Redesigning a minibinder against a DUF5004 protein

An arginine stands out on one strand of the target, offering a binder both a charged side chain and a backbone to hydrogen-bond with. The target is a DUF5004 domain-containing protein from Sphingobacterium phlebotomi, and the binder is a helical miniprotein of 66 residues. All structures and outcomes here come from a structural model, and though plausible, they remain untested predictions.

Target sequence: MSNLYKFLNTMRTKQCLLWLCYSCILWLSACTKLDNGDYVMPITLYEKLQGTWTLTDLKQIDETAKIAGLKPDEMSLYNQFDFNTLQIVLETDDDGIPTIYQVTGNAPVLFETNGFWELENPFPMADGSAPIIQLYRDAEKSILTGKLHVVGMPGASPQMELKLTRSQAGVPYVSYLYQLTDLNLK

Starting binder sequence: DSFFNFLLFFSKTKDRRYLFRILLRIVMKLEKILKKKKKDSKNGKKYKKMMKMLFKAMLKMALKED

Co-folded model of the target and the binder:
Amino acid sequence: MSNLYKFLNTMRTKQCLLWLCYSCILWLSACTKLDNGDYVMPITLYEKLQGTWTLTDLKQIDETAKIAGLKPDEMSLYNQFDFNTLQIVLETDDDGIPTIYQVTGNAPVLFETNGFWELENPFPMADGSAPIIQLYRDAEKSILTGKLHVVGMPGASPQMELKLTRSQAGVPYVSYLYQLTDLNLK
Amino acid sequence: DSFFNFLLFFSKTKDRRYLFRILLRIVMKLEKILKKKKKDSKNGKKYKKMMKMLFKAMLKMALKED
């Protein structure tokens, strides 16, 4: 009862605020047309990331030791386990929109091997932070299953580095660094 | 197998960071031994199997985020 009364009284104020917010959003959309036109396709990071990526090394990083400055703080798993067949496939459609991802070969069970992907931000970040690949179980990209940080971006070199970090109570304790190459490029 | 079940029980009731560091130290020592014993296929096979078992336990502890 009291919530309904407050809701009715605040609806008039909220409706005005909502119309102001919608006007601001529309105004911001008009202002950003100079930078974000639907007819102009700026180069996104998807063009660089799509493809079939073959593992060249997999490192397990002890984040607790790394923060404390203790050595050793990492271990290569590549030669001790049969991970040399591991590939990560990142696909896009004809419009460059991300579609499925697939992990093939012998892989550690750290994230789901099939699903859908997108970047949290498809454009380079101004602060230089690593792009984040978000992994989903569903095509609607509503069920998040994992995140991979692109800590090494492919460019002139056909090499990519993906980092998966596990935390407890917000404190990282282990990371897995995937070092990958695109064998289809010379 | 009972060792892996014991670790899994600890990971549910204990700080995973602490248990993970213990397992990681063990795996790193086994890696050193495996490098030295590369020519001895009998002992090398046993150490490689133990490393795979411990790595699987560490992966199970790392499956779930906080």
């Amino acid at each position: 009862m009291s919530n309904l009364y407050k809701f009715l009284n605040t609806m008039r104020t909220k409706q005005c605020l909502l119309w102001l917010c919608y006007s601001c959003i529309l105004w911001l959309s008009a202002c950003t047309k100079l930078d974000n036109g639907d007819y102009v396709m700026p180069i996104t990071l998807y063009e660089k990331l799509q493809g079939t990526w073959t593992l060249t090394d997999l490192k397990q990083i002890d984040e607790t030791a790394k923060i404390a400055g203790l050595k050793p703080d990492e271990m290569s798993l590549y030669n001790q386990f049969d991970f040399n067949t591991l590939q990560i496939v990142l696909e896009t459609d004809d419009d460059g929109i991300p579609t499925i991802y697939q992990v093939t070969g012998n892989a550690p069970v750290l994230f789901e091997t099939n699903g859908f992907w997108e970047l949290e931000n498809p454009f380079p970040m101004a602060d230089g932070s690593a792009p984040i690949i978000q992994l989903y179980r569903d095509a609607e990209k509503s069920i998040l299953t994992g995140k991979l940080h692109v800590v090494g971006m492919p460019g002139a070199s056909p090499q990519m580095e993906l980092k998966l970090t596990r935390s407890q109570a917000g404190v990282p304790y282990v990371s897995y660094l995937y070092q990958l190459t695109d064998l289809n490029l010379k | 197998d009972s060792f892996f079940n014991f670790l899994l029980f600890f990971s549910k009731t204990k700080d995973r960071r602490y248990l993970f560091r213990i397992l990681l130290r063990i795996v790193m020592k086994l890696e050193k031994i495996l490098k030295k014993k590369k020519k001895d296929s009998k002992n090398g096979k046993k150490y490689k199997k133990m490393m795979k078992m411990l790595f699987k336990a560490m992966l199970k502890m790392a499956l779930k985020e906080d």

That arginine is target R166, which the binder meets with the end of helix 3 and the tail beyond it. Binder helix 2 lies across target D62, M75 and Y173, while helix 3 also covers target L77, F81, P108 and L110. Each step changes the binder and is compared with the parent sequence, the best design up to that point.

Step 1. What happens when helix 3 takes K52L and M58T?

Prediction: Computed binding goes down. In the parent, binder K52 lies against target F81, and binder M58 grazes target Q60. Both replacements are shorter and may not reach as far, but the model cannot place the variant reliably, so the cause stays open. Neither change is kept.

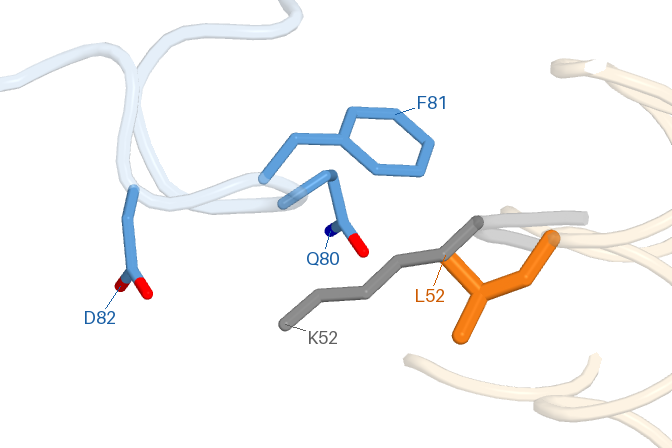
K52L is shown near target Q80, F81 and D82, with the old side chain gray, the new one orange and the target's residues blue. Each close-up shows one of several predicted models, with close polar atoms joined by dashes; the text counts only contacts that most of the models share.

Step 2. How does D66R, at the binder's C-terminus, fare?

Prediction: It ranks lower and is dropped. Binder D66 rests against target S167, Q168 and A169 and hydrogen-bonds to the backbone of target A169 and G170. Arginine probably cannot replace a carboxylate as an acceptor for backbone NH groups, although the variant's position is too uncertain to check.

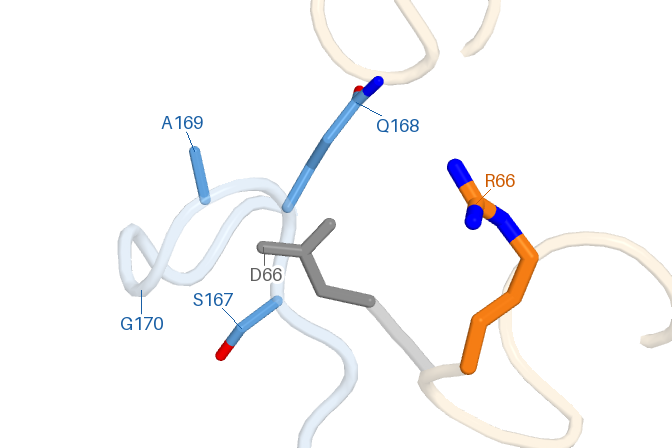
D66R is laid onto the parent's pose beside target S167, Q168, A169 and G170.

Step 3. What follows from F55Y and L59N in helix 3?

Prediction: Predicted binding is weaker, so the parent stays. Binder F55 contacts target L77, F81 and P108, and binder L59 contacts target P108, L110 and Y176. No dependable pose emerges for the variant. Both changes bring polar groups to a greasy patch, and either could be costly to bury.

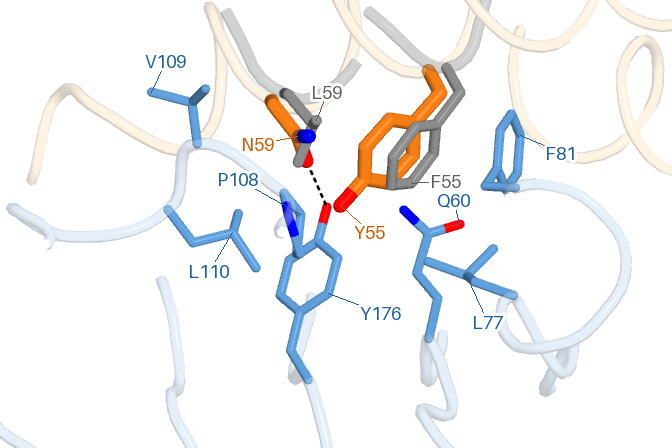
F55Y and L59N are shown with target L77, F81, P108, L110 and Y176.

Step 4. What is the effect of R16K in helix 2 with K64H in the tail?

Prediction: Predicted binding is improved, and both changes carry forward. Binder K16 keeps the arginine's backbone hydrogen bond and side-chain contact with target Q168 and also reaches target Y173. Binder H64, like the lysine before it, only brushes target R166. Nearby, binder L63 gains a backbone hydrogen bond to that arginine, while binder E65 stops pressing against it. The new contacts may explain the gain, but neither change is tested alone.

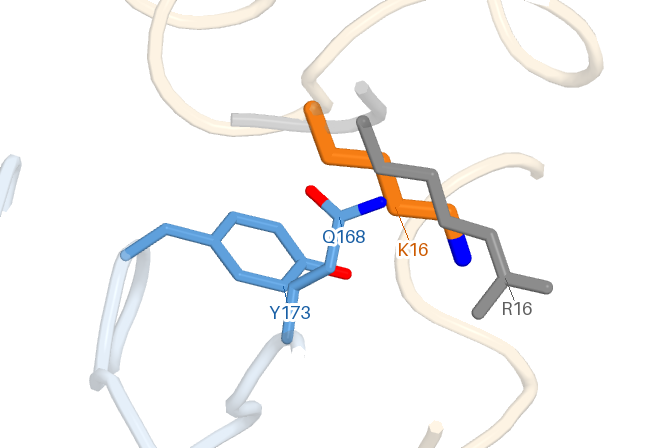
R16K is shown with target Q168 and Y173.

Step 5. How do K16F in helix 2 and E65L in the tail compare with the parent?

Prediction: Predicted affinity is much lower, and both are discarded. Binder K16 sits against target Q168 and Y173, while binder E65 skims target T165, R166 and S167. Hydrophobic replacements may suit this largely polar edge poorly, but the model finds no clear placement to confirm it.

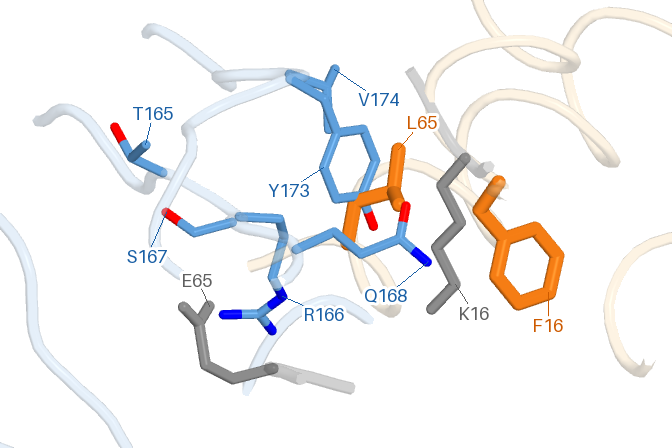
K16F and E65L are laid onto the parent's pose near target R166, Q168 and Y173.

Step 6. What if the tail ends in E65T and D66S?

Prediction: The variant ranks lower and is set aside. The parent's contacts here are light, with binder D66 against target Q168 and binder E65 at the fringe of target R166. The variant has no well-defined pose, but losing both acids may remove a useful attraction to the arginine.

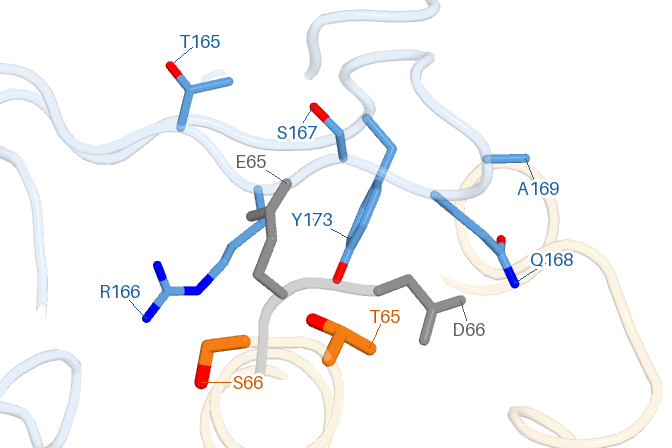
E65T and D66S are laid onto the parent's pose beside target R166, S167 and Q168.

Step 7. What comes of L34R in helix 2, L59I in helix 3 and L63A just beyond it?

Prediction: Computed binding goes up sharply, and this becomes the parent sequence. Binder position 34 has no lasting target contact before or after. Binder I59 meets target P108, L110 and Y176 just as leucine does. Binder A63 gives up contact with target V109 but keeps the backbone hydrogen bond to target R166, and binder M61 loses its backbone bond to target Y173. These contacts do not explain so large a gain, and no single change can be credited.

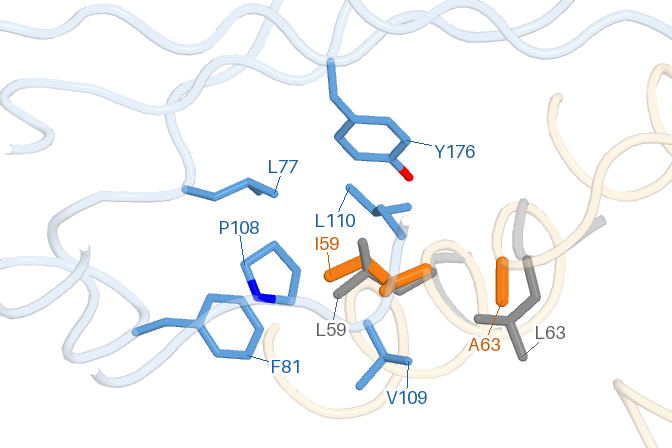
L59I and L63A are shown with target P108, V109, L110 and Y176.

Step 8. What does F20N do in helix 2?

Prediction: Predicted binding is reduced, and phenylalanine stays. Binder F20 touches target Q60, Y173 and V174, whereas asparagine keeps only Y173. The salt bridge from binder R21 to target D62 also disappears. A polar amide seems a poor cover for this partly hydrophobic stretch of strand.

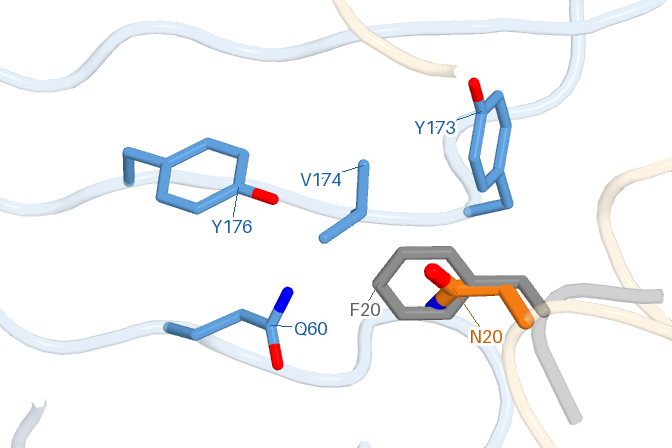
F20N is shown with target Q60, Y173 and V174.

Step 9. Where does the design rank with K52N in helix 3 and A63E in the tail?

Prediction: It ranks about level with the parent, which is retained. Binder N52 still contacts target F81 and adds a hydrogen bond to the backbone of target Q80. Binder E63 reaches target V109 and preserves the backbone bond to target R166, which needs no particular side chain. The added contacts bring no net benefit.

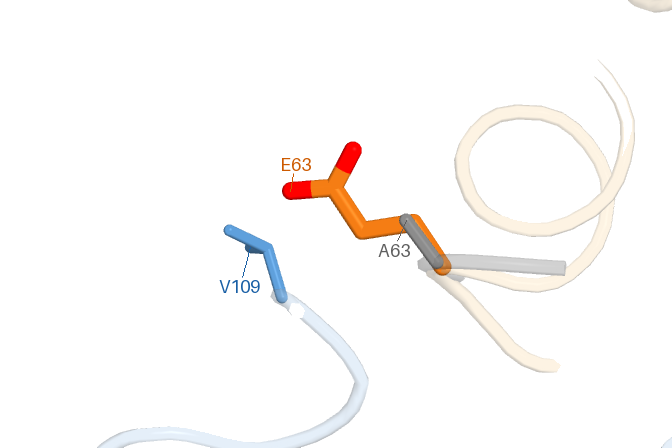
A63E is shown beside target V109.

Step 10. What results from R21K in helix 2, F55R in helix 3 and E65K in the tail?

Prediction: Predicted binding is far weaker, and none is kept. In the parent, binder R21 forms a salt bridge with target D62, and binder E65 again forms one with target R166. Binder F55 nestles among target Q60, M75, L77, Q80 and F81. The variant cannot be positioned with confidence. Burying a charge at 55 and facing an arginine with lysine at 65 are both plausible penalties.

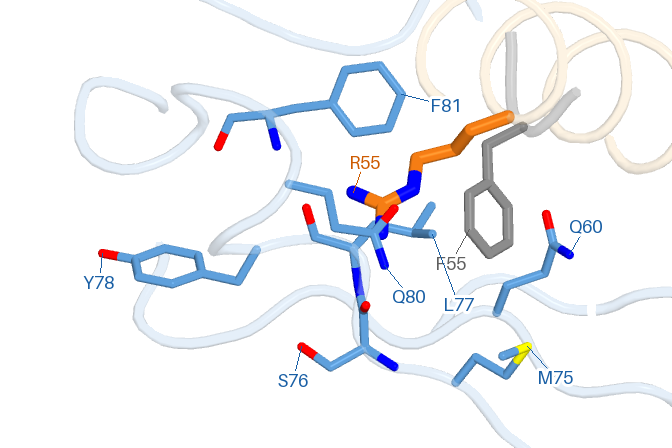
F55R is laid onto the parent's pose among target M75, L77, Q80 and F81.

Step 11. How does L24M in helix 2 fare alongside F55I in helix 3?

Prediction: Predicted affinity is higher, and the pair joins the parent sequence. Binder L24 contacts only target D62, while the longer, flexible methionine also reaches target Q60, E74 and M75. Binder I55 loses target Q60 but holds target M75, L77, Q80 and F81. Binder I59 trades target Y176 for F83, and binder R17 loses its backbone bond to target Q168. The two nonpolar side chains may fill the space better together, though their shares cannot be separated.

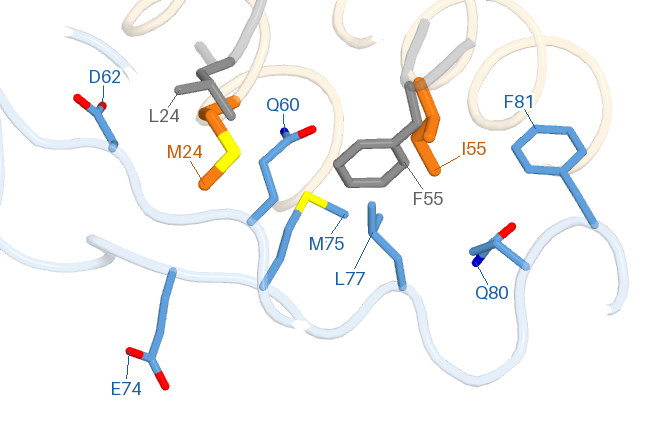
L24M and F55I are shown with target Q60, D62, E74, M75, L77 and F81.

Step 12. What about F20E in helix 2, A62G in helix 3 and E65R in the tail?

Prediction: Computed binding goes down steeply, so the parent stands. Binder F20 covers target Q60, Y173 and V174. Binder A62 touches target Y176 and makes a backbone bond to target R166, with which binder E65 pairs. Without a trustworthy pose, each change is suspect: glutamate puts charge on a nonpolar surface, glycine can loosen a helix, and arginine would repel target R166.

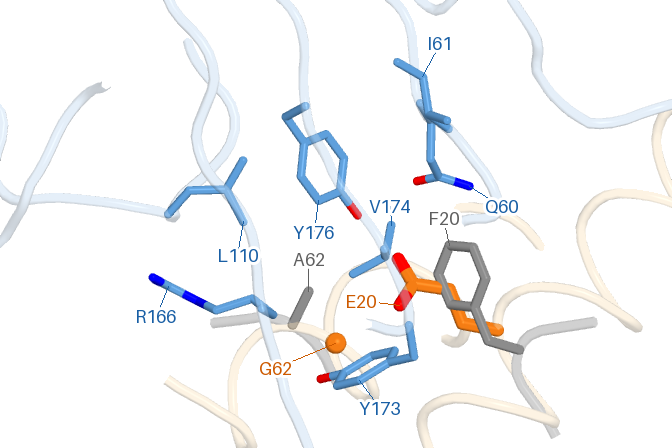
F20E and A62G are laid onto the parent's pose near target R166, Y173, V174 and Y176.

Step 13. What do K48Q in helix 3 and E65D in the tail do?

Prediction: Predicted binding is essentially unchanged, and neither is adopted. Binder position 48 makes no consistent target contact either way. The shorter D65 stays against target R166 but exchanges the salt bridge for a hydrogen bond to the backbone of target S167. Either acid appears to serve.

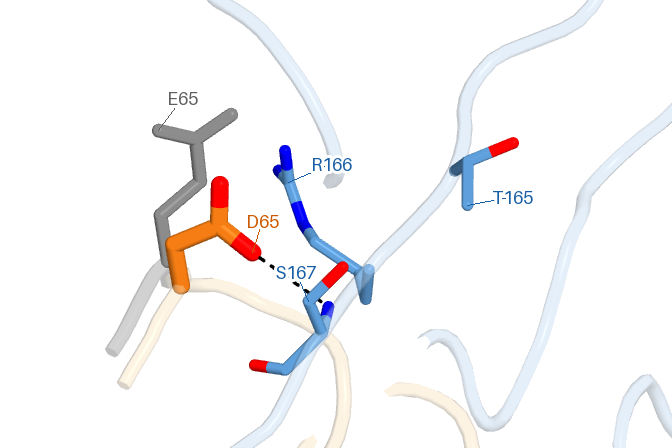
E65D is shown with target T165, R166 and S167.

Step 14. What is the result of K52R in helix 3?

Prediction: The rank hardly moves, and lysine remains. Both side chains lie against target F81, presumably offering its ring a similar long, positively charged partner.

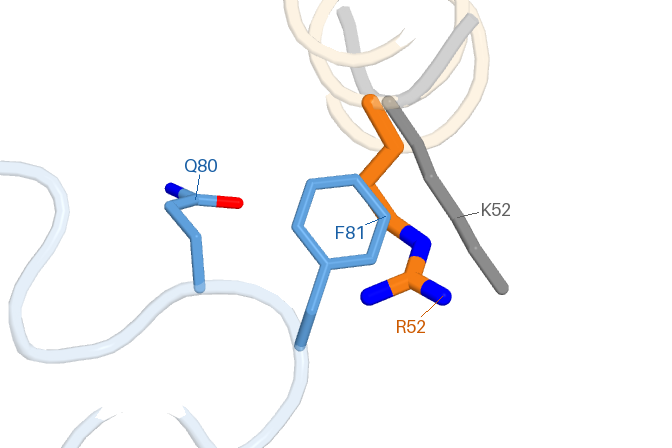
K52R is shown with target Q80 and F81.

Step 15. What does F20V do in helix 2?

Prediction: Predicted binding is stronger, and the change is kept. Valine holds target Y173 and V174 and contacts target D62 in place of Q60. Binder I59 regains target Y176, while binder I55 loses target M75. Given the result with asparagine, small size alone is unlikely to be the reason; a compact nonpolar group may let the helices settle more comfortably.

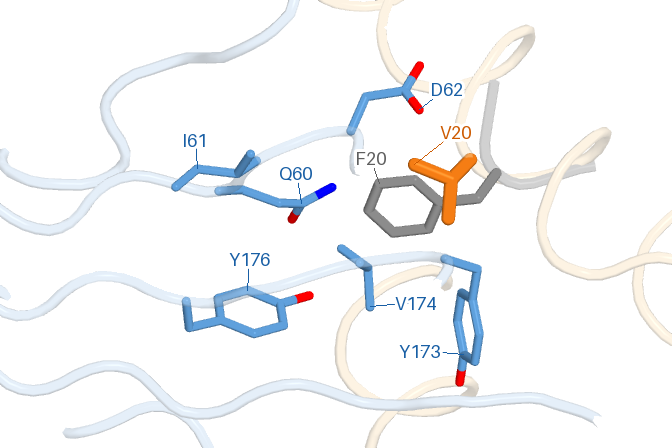
F20V is shown with target Q60, D62, Y173 and V174.

The best design overall carries R16K, F20V, L24M, L34R, F55I, L59I, L63A and K64H. It ranks far higher than the start, and the model is confident of its interface.

Final binder sequence: DSFFNFLLFFSKTKDKRYLVRILMRIVMKLEKIRKKKKKDSKNGKKYKKMMKMLIKAMIKMAAHED

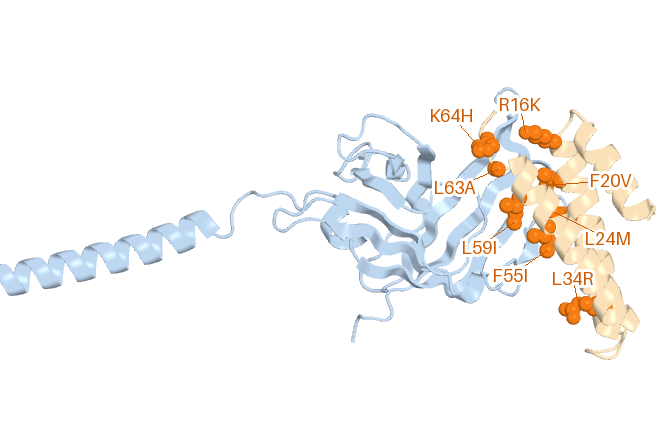
The final complex is shown with the target pale blue, the binder pale orange and the side chains that differ from the start as orange spheres.

For this target, the predictions favor a nonpolar core with polar edges. At the core, binder position 20 suits valine against target Y173 and V174, and position 24 suits methionine reaching toward target M75. Isoleucines at binder 55 and 59 cover target L77, F81, F83, P108, L110 and Y176. Of these choices, only the valine is tested alone.

At the edges, the favored design has binder K16 beside target Q168 and binder R21 paired with target D62. The backbone of binder 62 and 63 hydrogen-bonds to target R166, with acids following at 65 and 66. Binder position 52 tolerates lysine, arginine or asparagine beside target F81. The predictions argue against polar or charged side chains at binder 20, 55 and 59, and against replacing the tail's acids with basic or neutral residues, though much of that evidence comes from combined changes.